# Designing a nanobody against a Clostridioides helix-turn-helix domain protein

Target, the helix-turn-helix domain protein: MENIKDESVLKTLREALGLNQSELANILKMTPSAISKIEKNGKPLSDRISSQLSKEFGVREEWLKNKEGKMFADSSDDDLVAEIAANIINSDDKFMKNVIIAFNKLTEDQRNFLINFMKELDK

Starting nanobody, numbered sequentially along its chain: QVQLQESGGGLVQAGGSLRLSCAASGTTISDYPWGWYRQAPGKQREWVAGILRTGSTGYADFVKGRFTISRDNAKNTVFLQMNSLKPEDTAVYYCNRLGPLSDGGSIPWGKGTQVTVSS

Co-folded model of the target and the binder:
Amino acid sequence: MENIKDESVLKTLREALGLNQSELANILKMTPSAISKIEKNGKPLSDRISSQLSKEFGVREEWLKNKEGKMFADSSDDDLVAEIAANIINSDDKFMKNVIIAFNKLTEDQRNFLINFMKELDK
Amino acid sequence: QVQLQESGGGLVQAGGSLRLSCAASGTTISDYPWGWYRQAPGKQREWVAGILRTGSTGYADFVKGRFTISRDNAKNTVFLQMNSLKPEDTAVYYCNRLGPLSDGGSIPWGKGTQVTVSS
């Protein structure tokens, strides 16, 4: 059963993070009193707090504003790259396997050159 | 699937130090907030320390400057340096991501690593 009574967005996030008010305050460098006041207020989070929460925890700003959609974003680019690499390893595509091996052998300067080159292709 | 492996625990005398490690697979540690937790027998699991996506850190009040959370993004590993250990720190220590996965699920807890501090 969904609890539809007036729980603040911050309280919902804090409980999903598994933190009490003092613990969240310690992480955000706020006082527990400030956390408690925000949770009781019922007003939307300030833009500053919303931006901080999104940056620090990866929570979606749309969810913070409206409780709409998922609380957290989908997988990071690094998780996607790990998934793509696994698919390549399990395939018969020797070209892509050789590309990955070759890229892993690049020096830092060579890698930076290729990064800049690929940026020019993506313009 | 995300998998977590804690290590580095052991038996240590009061005042001693240990460094715990948490290796993660199936996720990128730097993209999410991470935490260390502990559970003593008969007690609920409690938060010890957290490291945020930006690298900012926070600690439970009982830590009192004795522990330091850190991460090595190249090794996809989170650490907990524990100094000035007390018998009260005796517990199984776990790492986990703060908060649920984007699909609403949770990362299964690892087996943890036992820390025992003798007086």

All structures and binding effects described here come from a prediction model, not from laboratory measurement.

## Design 1

The parent sequence is always the best design so far, initially the starting nanobody. What does L98K in its CDR3 do?

Prediction: The substitution is predicted to be strongly deleterious and is dropped. Binder L98 lightly brushes target L17, I27 and F57, whereas the lysine variant has no reliable pose. These greasy neighbors offer no partner for a charge, which probably makes lysine costly here.

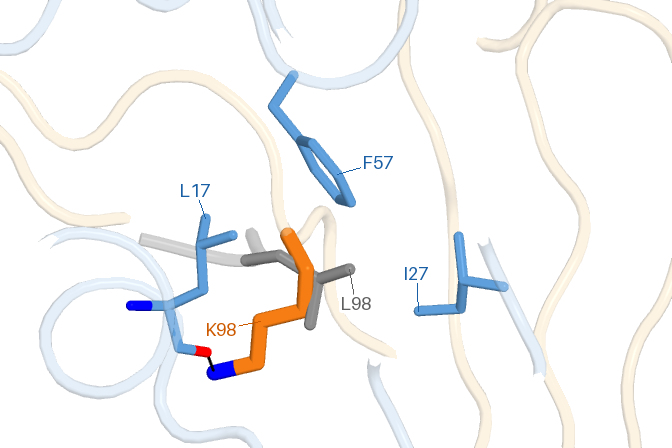
L98K beside target L17, I27 and F57, with the old side chain gray, the new one orange and target residues blue. Throughout, dashed lines are the polar contacts of just the one model drawn; the text follows the consensus of the predictions, so the two can differ.

## Design 2

How does the nanobody respond to R97S, also in CDR3?

Prediction: It is predicted to bind worse, so R97 stays. The arginine only grazes target F72, yet with serine the model cannot place the binder confidently. So faint a contact does not explain the loss.

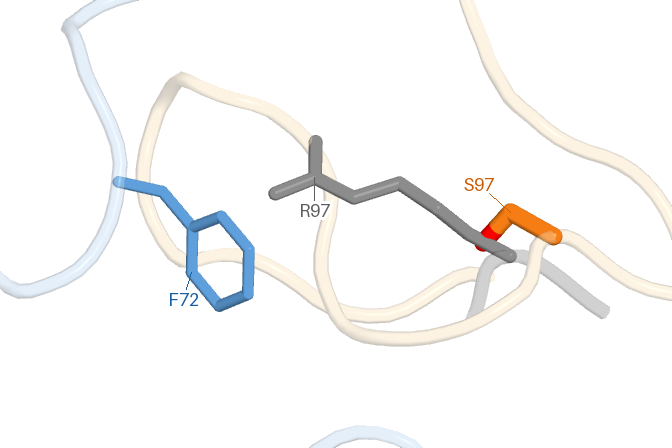
R97S with target F72.

## Design 3

What follows from R53A + G99S, in CDR2 and CDR3 respectively?

Prediction: The pair is predicted to be deleterious and is discarded. Binder R53 hydrogen-bonds to the backbone of target S54 and E56 and lies against E56, F57 and G58, while binder G99 just reaches target A16, L17 and F72. No dependable pose emerges for the variant. Losing arginine's long side chain is a plausible cause, but the substitutions are not tested separately.

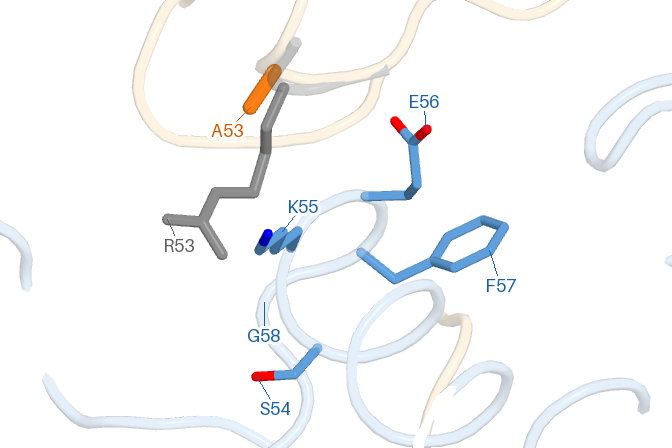
R53A, laid onto the parent's pose, with target S54, K55, E56, F57 and G58.

## Design 4

What is the effect of T28I in CDR1?

Prediction: This design is predicted to bind better and becomes the parent sequence. Threonine hydrogen-bonds to target D79 through both side chain and backbone. Isoleucine keeps the backbone bond and settles against D78 and A82 on the same target helix. Binder D61 also gains a hydrogen bond to target S22. Nonpolar contact with the helix seems worth more than the exposed hydroxyl's bond, for which water can compete.

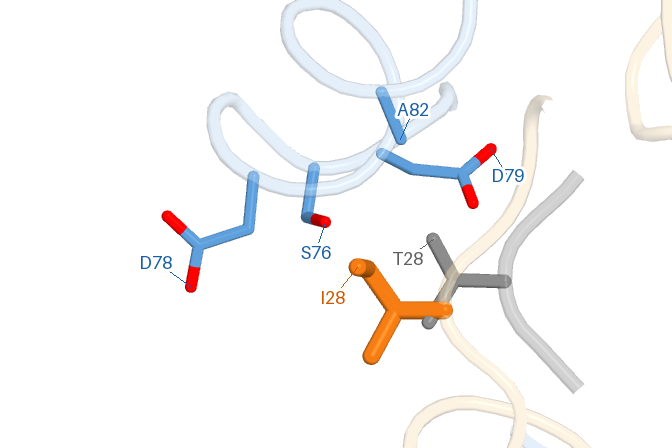
T28I with target S76, D78, D79 and A82.

## Design 5

How does L52S in CDR2 compare with the parent sequence?

Prediction: Serine is predicted to be beneficial and is carried forward. Leucine rests on target I27, E56 and F57; serine stays against E56 and hydrogen-bonds to it. Binder S56 gains a bond to the backbone of target I27, and binder L98 now meets target L19. Meanwhile, binder D61 loses its bonds to target S22 and N26, and binder S102 leaves target F72. A small polar residue may satisfy the glutamate while letting neighboring binder residues sit closer.

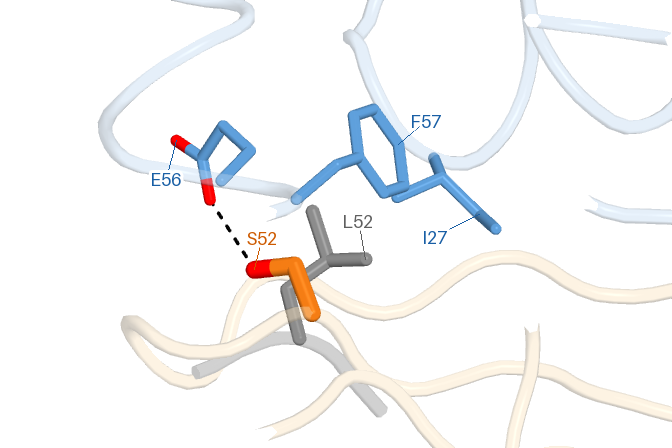
L52S with target I27, E56 and F57.

## Design 6

What happens with T27S + S52Y, in CDR1 and CDR2?

Prediction: Binding is predicted to be far worse, and neither substitution is kept. In the parent sequence, binder T27 hydrogen-bonds to target D79 and binder S52 to target E56. The variant cannot be placed with confidence. Serine preserves the hydroxyl at 27, so crowding by the tyrosine ring is the likelier cause, though this design cannot separate them.

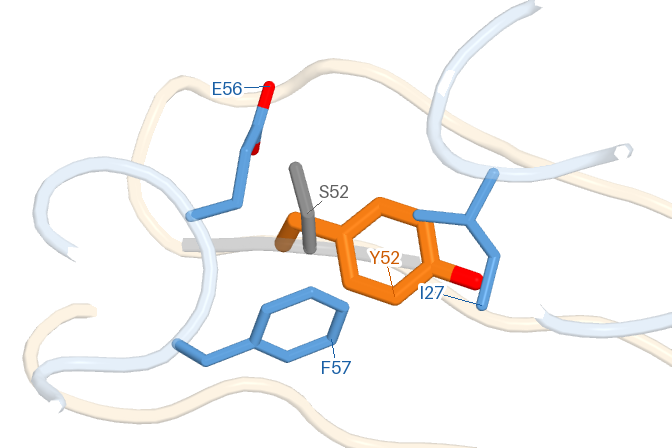
S52Y with target I27, E56 and F57.

## Design 7

Does T57N in CDR2 change anything?

Prediction: The substitution is predicted to be neutral, and the parent sequence stands. Threonine and asparagine both hydrogen-bond to target K29 through the binder's backbone, which presumably explains why the side chain swap matters so little.

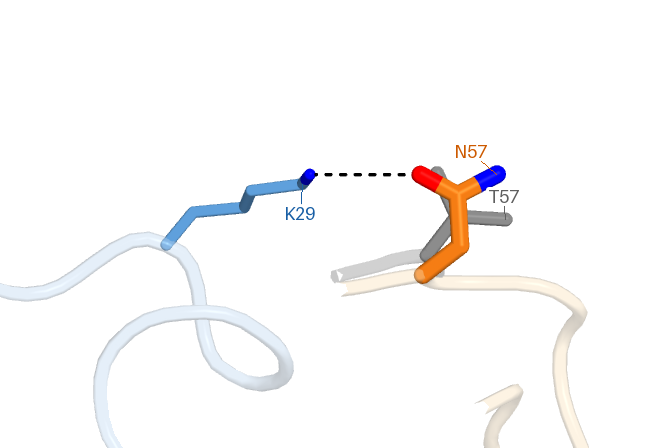
T57N with target K29.

## Design 8

What does G50Y do at the base of CDR2?

Prediction: Tyrosine is predicted to be highly deleterious, so glycine remains. Binder G50 makes only glancing contact with target I27, and the variant has no trustworthy pose. Glycine's lack of a side chain may be what allows the target to approach, leaving no room for a ring.

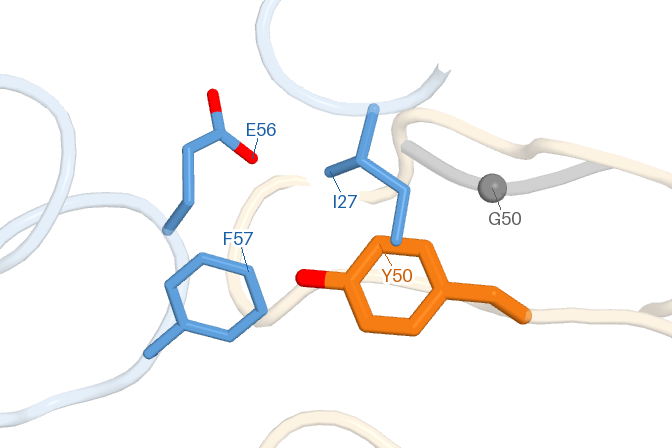
G50Y with target I27, E56 and F57.

## Design 9

How does T27I in CDR1 fare?

Prediction: The design is predicted to bind about as well as the parent sequence, which is retained. Binder T27 hydrogen-bonds to target D79, whereas isoleucine makes no lasting target contact. That bond appears dispensable, which supports suspecting the tyrosine in design 6.

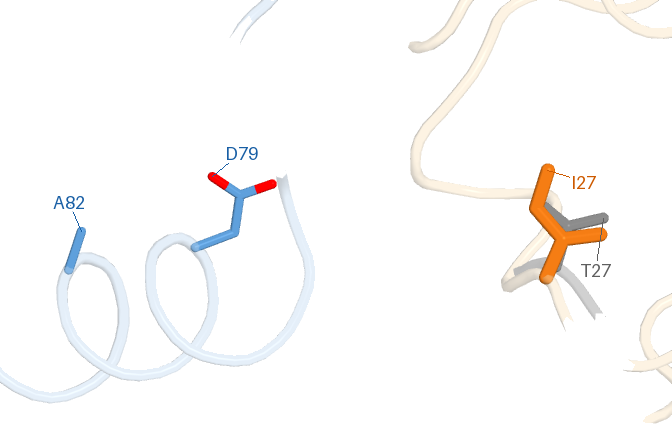
T27I with target D79 and A82.

## Design 10

What comes of S52P in CDR2?

Prediction: The nanobody is predicted to bind much worse, and S52 is kept. Serine touches and hydrogen-bonds to target E56; with proline, the binder's placement becomes uncertain. Proline has neither a hydroxyl nor a backbone NH, and its ring may distort the loop. Being compact is apparently not enough here.

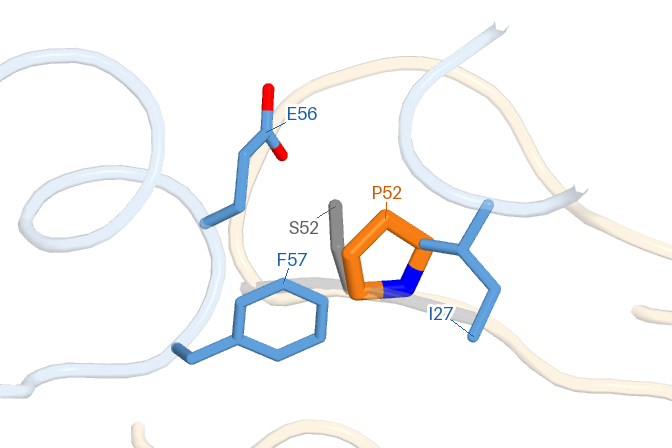
S52P, laid onto the parent's pose, with target I27, E56 and F57.

## Design 11

What results from combining D31R + G99T, in CDR1 and CDR3?

Prediction: Together they are predicted to be beneficial, giving a new parent sequence. Binder D31 hydrogen-bonds to target S76 but sits near the like-charged D79; arginine instead forms a salt bridge with target D78. Binder G99 only skims target A16 and L17, whereas threonine rests against F72. Binder L98 also gains contact with target L17. Better charge pairing and fuller packing could both contribute, and neither substitution can be credited alone.

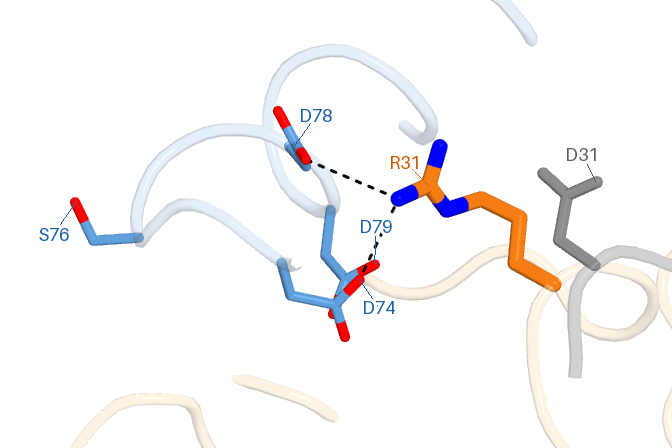
D31R with target D74, S76, D78 and D79.

## Design 12

What is the consequence of G58T in CDR2?

Prediction: This substitution is predicted to be deleterious and is set aside. Glycine scarcely contacts target N26 and I27. Threonine lies against target E23 and I27 and hydrogen-bonds to N26 and the E23 backbone. However, binder W47 loses contact with target I27, and binder R53 and S56 lose their bonds to the backbone of target K55 and I27, respectively. The added side chain may prop the surfaces apart, costing more than it supplies.

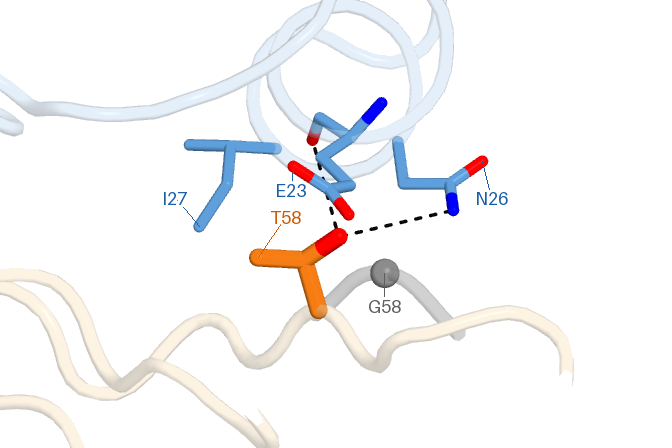
G58T with target E23, N26 and I27.

## Design 13

How does Y32R in CDR1 affect binding?

Prediction: Worse binding is predicted, so Y32 stays. Tyrosine both leans on target D79 and hydrogen-bonds to it. Arginine makes a salt bridge there instead, but binder I28 loses contact with target A82, and binder L98 with target L17. The ring may hold the surrounding packing in a way that a flexible, charged side chain cannot.

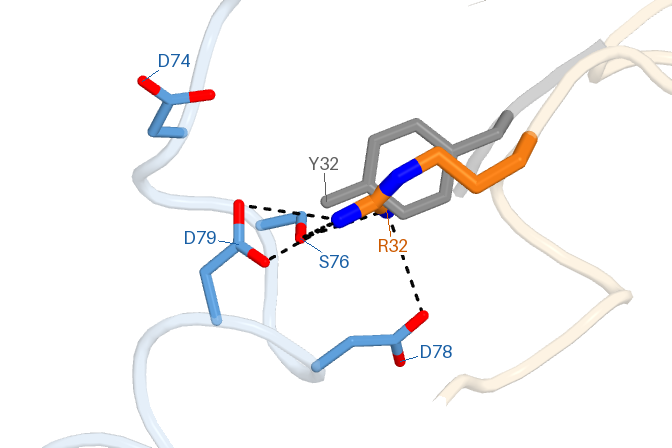
Y32R with target D74, S76, D78 and D79.

## Design 14

What does the model make of G50Q in CDR2?

Prediction: A strongly deleterious effect is predicted, and the parent sequence is unchanged. Glutamine presses against target I27, which glycine only brushes, while binder R53 and S56 lose their bonds to the backbone of target K55 and I27. The side chain probably acts as a wedge, and its polar amide is poorly suited to a nonpolar neighbor.

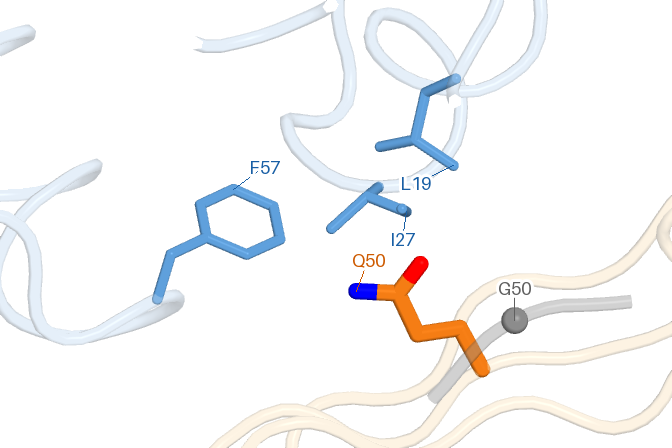
G50Q with target L19, I27 and F57.

## Design 15

What about G50L at the same position?

Prediction: Leucine is predicted to bind worse than glycine and is not adopted. It goes beyond glycine's faint contact to nestle against target L19, I27 and F57, but the pose shifts. Binder R31 switches its salt bridge from target D78 to D79, and binder Y32 leaves D79 to hydrogen-bond with target E83. Matching the greasy patch may explain why the penalty is smaller than for glutamine or tyrosine, yet all three seem too bulky.

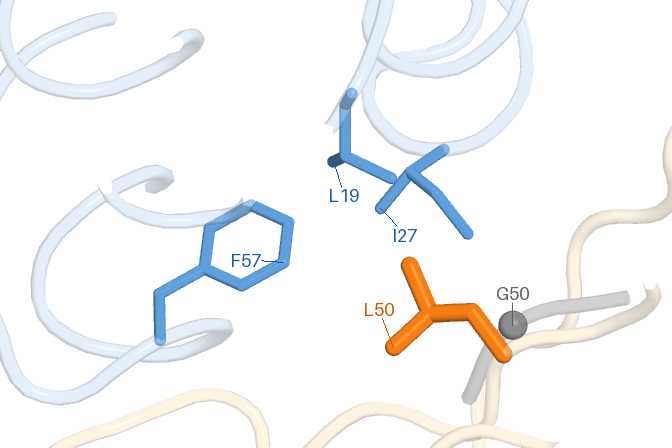
G50L with target L19, I27 and F57.

## Design 16

How does the design behave with P33F in CDR1?

Prediction: It is predicted to bind far worse, so proline is retained. Binder P33 sits against target F57, and phenylalanine extends this contact to L19 and I27. Binder S56 trades its bond to the target I27 backbone for one to target E56. These contacts alone do not explain so large a loss; crowding, or losing proline's hold on the loop shape, may be responsible.

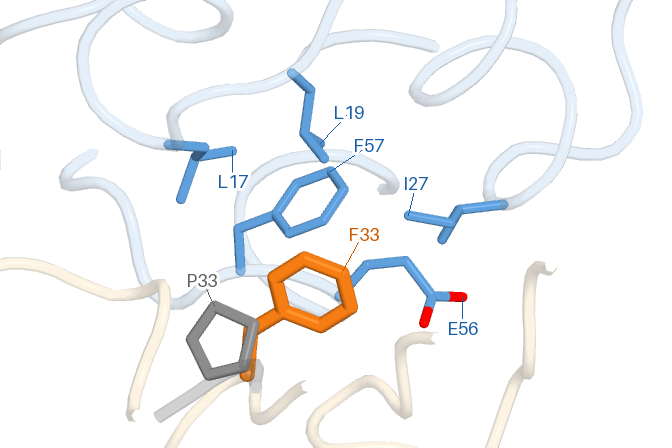
P33F with target L17, L19, I27, E56 and F57.

## Design 17

What is the outcome of R97V + L98I in CDR3?

Prediction: The combination is predicted to be deleterious and is left behind. Neither residue at binder position 97 contacts the target steadily. Binder L98 touches target L17 and L19, but isoleucine reaches only L17. The pose shifts and binder T99 gains contact with target L17, while binder I28, R31 and Y32 lose their respective interactions with target A82, D78 and D79. Isoleucine's different branching could be responsible, as could a loop-supporting role for R97, which would also fit design 2.

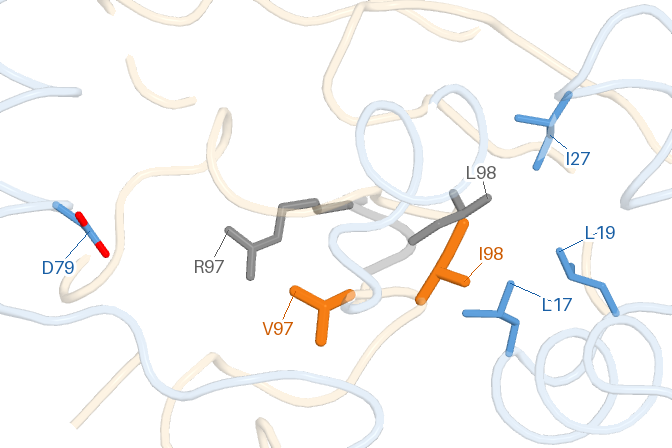
L98I and R97V with target L17, L19, I27 and D79.

## What the target wants from a binder

The best sequence overall is design 11, which carries T28I + D31R + L52S + G99T. It has a confidently modelled interface and is predicted to bind far better than the starting nanobody.

Final sequence: QVQLQESGGGLVQAGGSLRLSCAASGTIISRYPWGWYRQAPGKQREWVAGISRTGSTGYADFVKGRFTISRDNAKNTVFLQMNSLKPEDTAVYYCNRLTPLSDGGSIPWGKGTQVTVSS

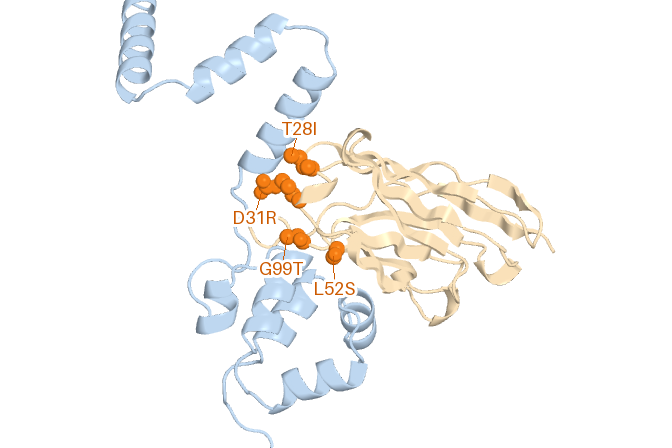
The final complex, with the target pale blue, the binder pale orange and side chains that differ from the start as orange spheres.

At the target's acidic helix, the predictions favor nonpolar I28 against A82 and aromatic Y32 against D79. They also favor a positive residue at binder position 31, reaching target D78, although R31 is tested only together with T99.

Around target E56, they favor small hydroxyl-bearing side chains, binder S52 and T54, with the long R53 lying alongside and bonding to the target backbone. Binder S56, T57 and Y59 add hydrogen bonds to target I27, K29 and N26. Binder positions 27 and 57 each tolerate a replacement without predicted gain.

On the target's hydrophobic surface, the preferred arrangement has compact binder P33 on F57, framework W47 on L19 and I27, leucine at 98 on L17 and L19, and T99 and P100 on F72. Binder R97 is best retained despite its lack of steady contact.

The predictions argue against replacing the binder's glycines at 50 and 58, and against phenylalanine at 33, proline and probably tyrosine at 52, arginine at 32 and lysine at 98. Extra contacts at one position repeatedly come with worse predicted binding when they displace existing ones, so each substitution has to be judged across the whole interface.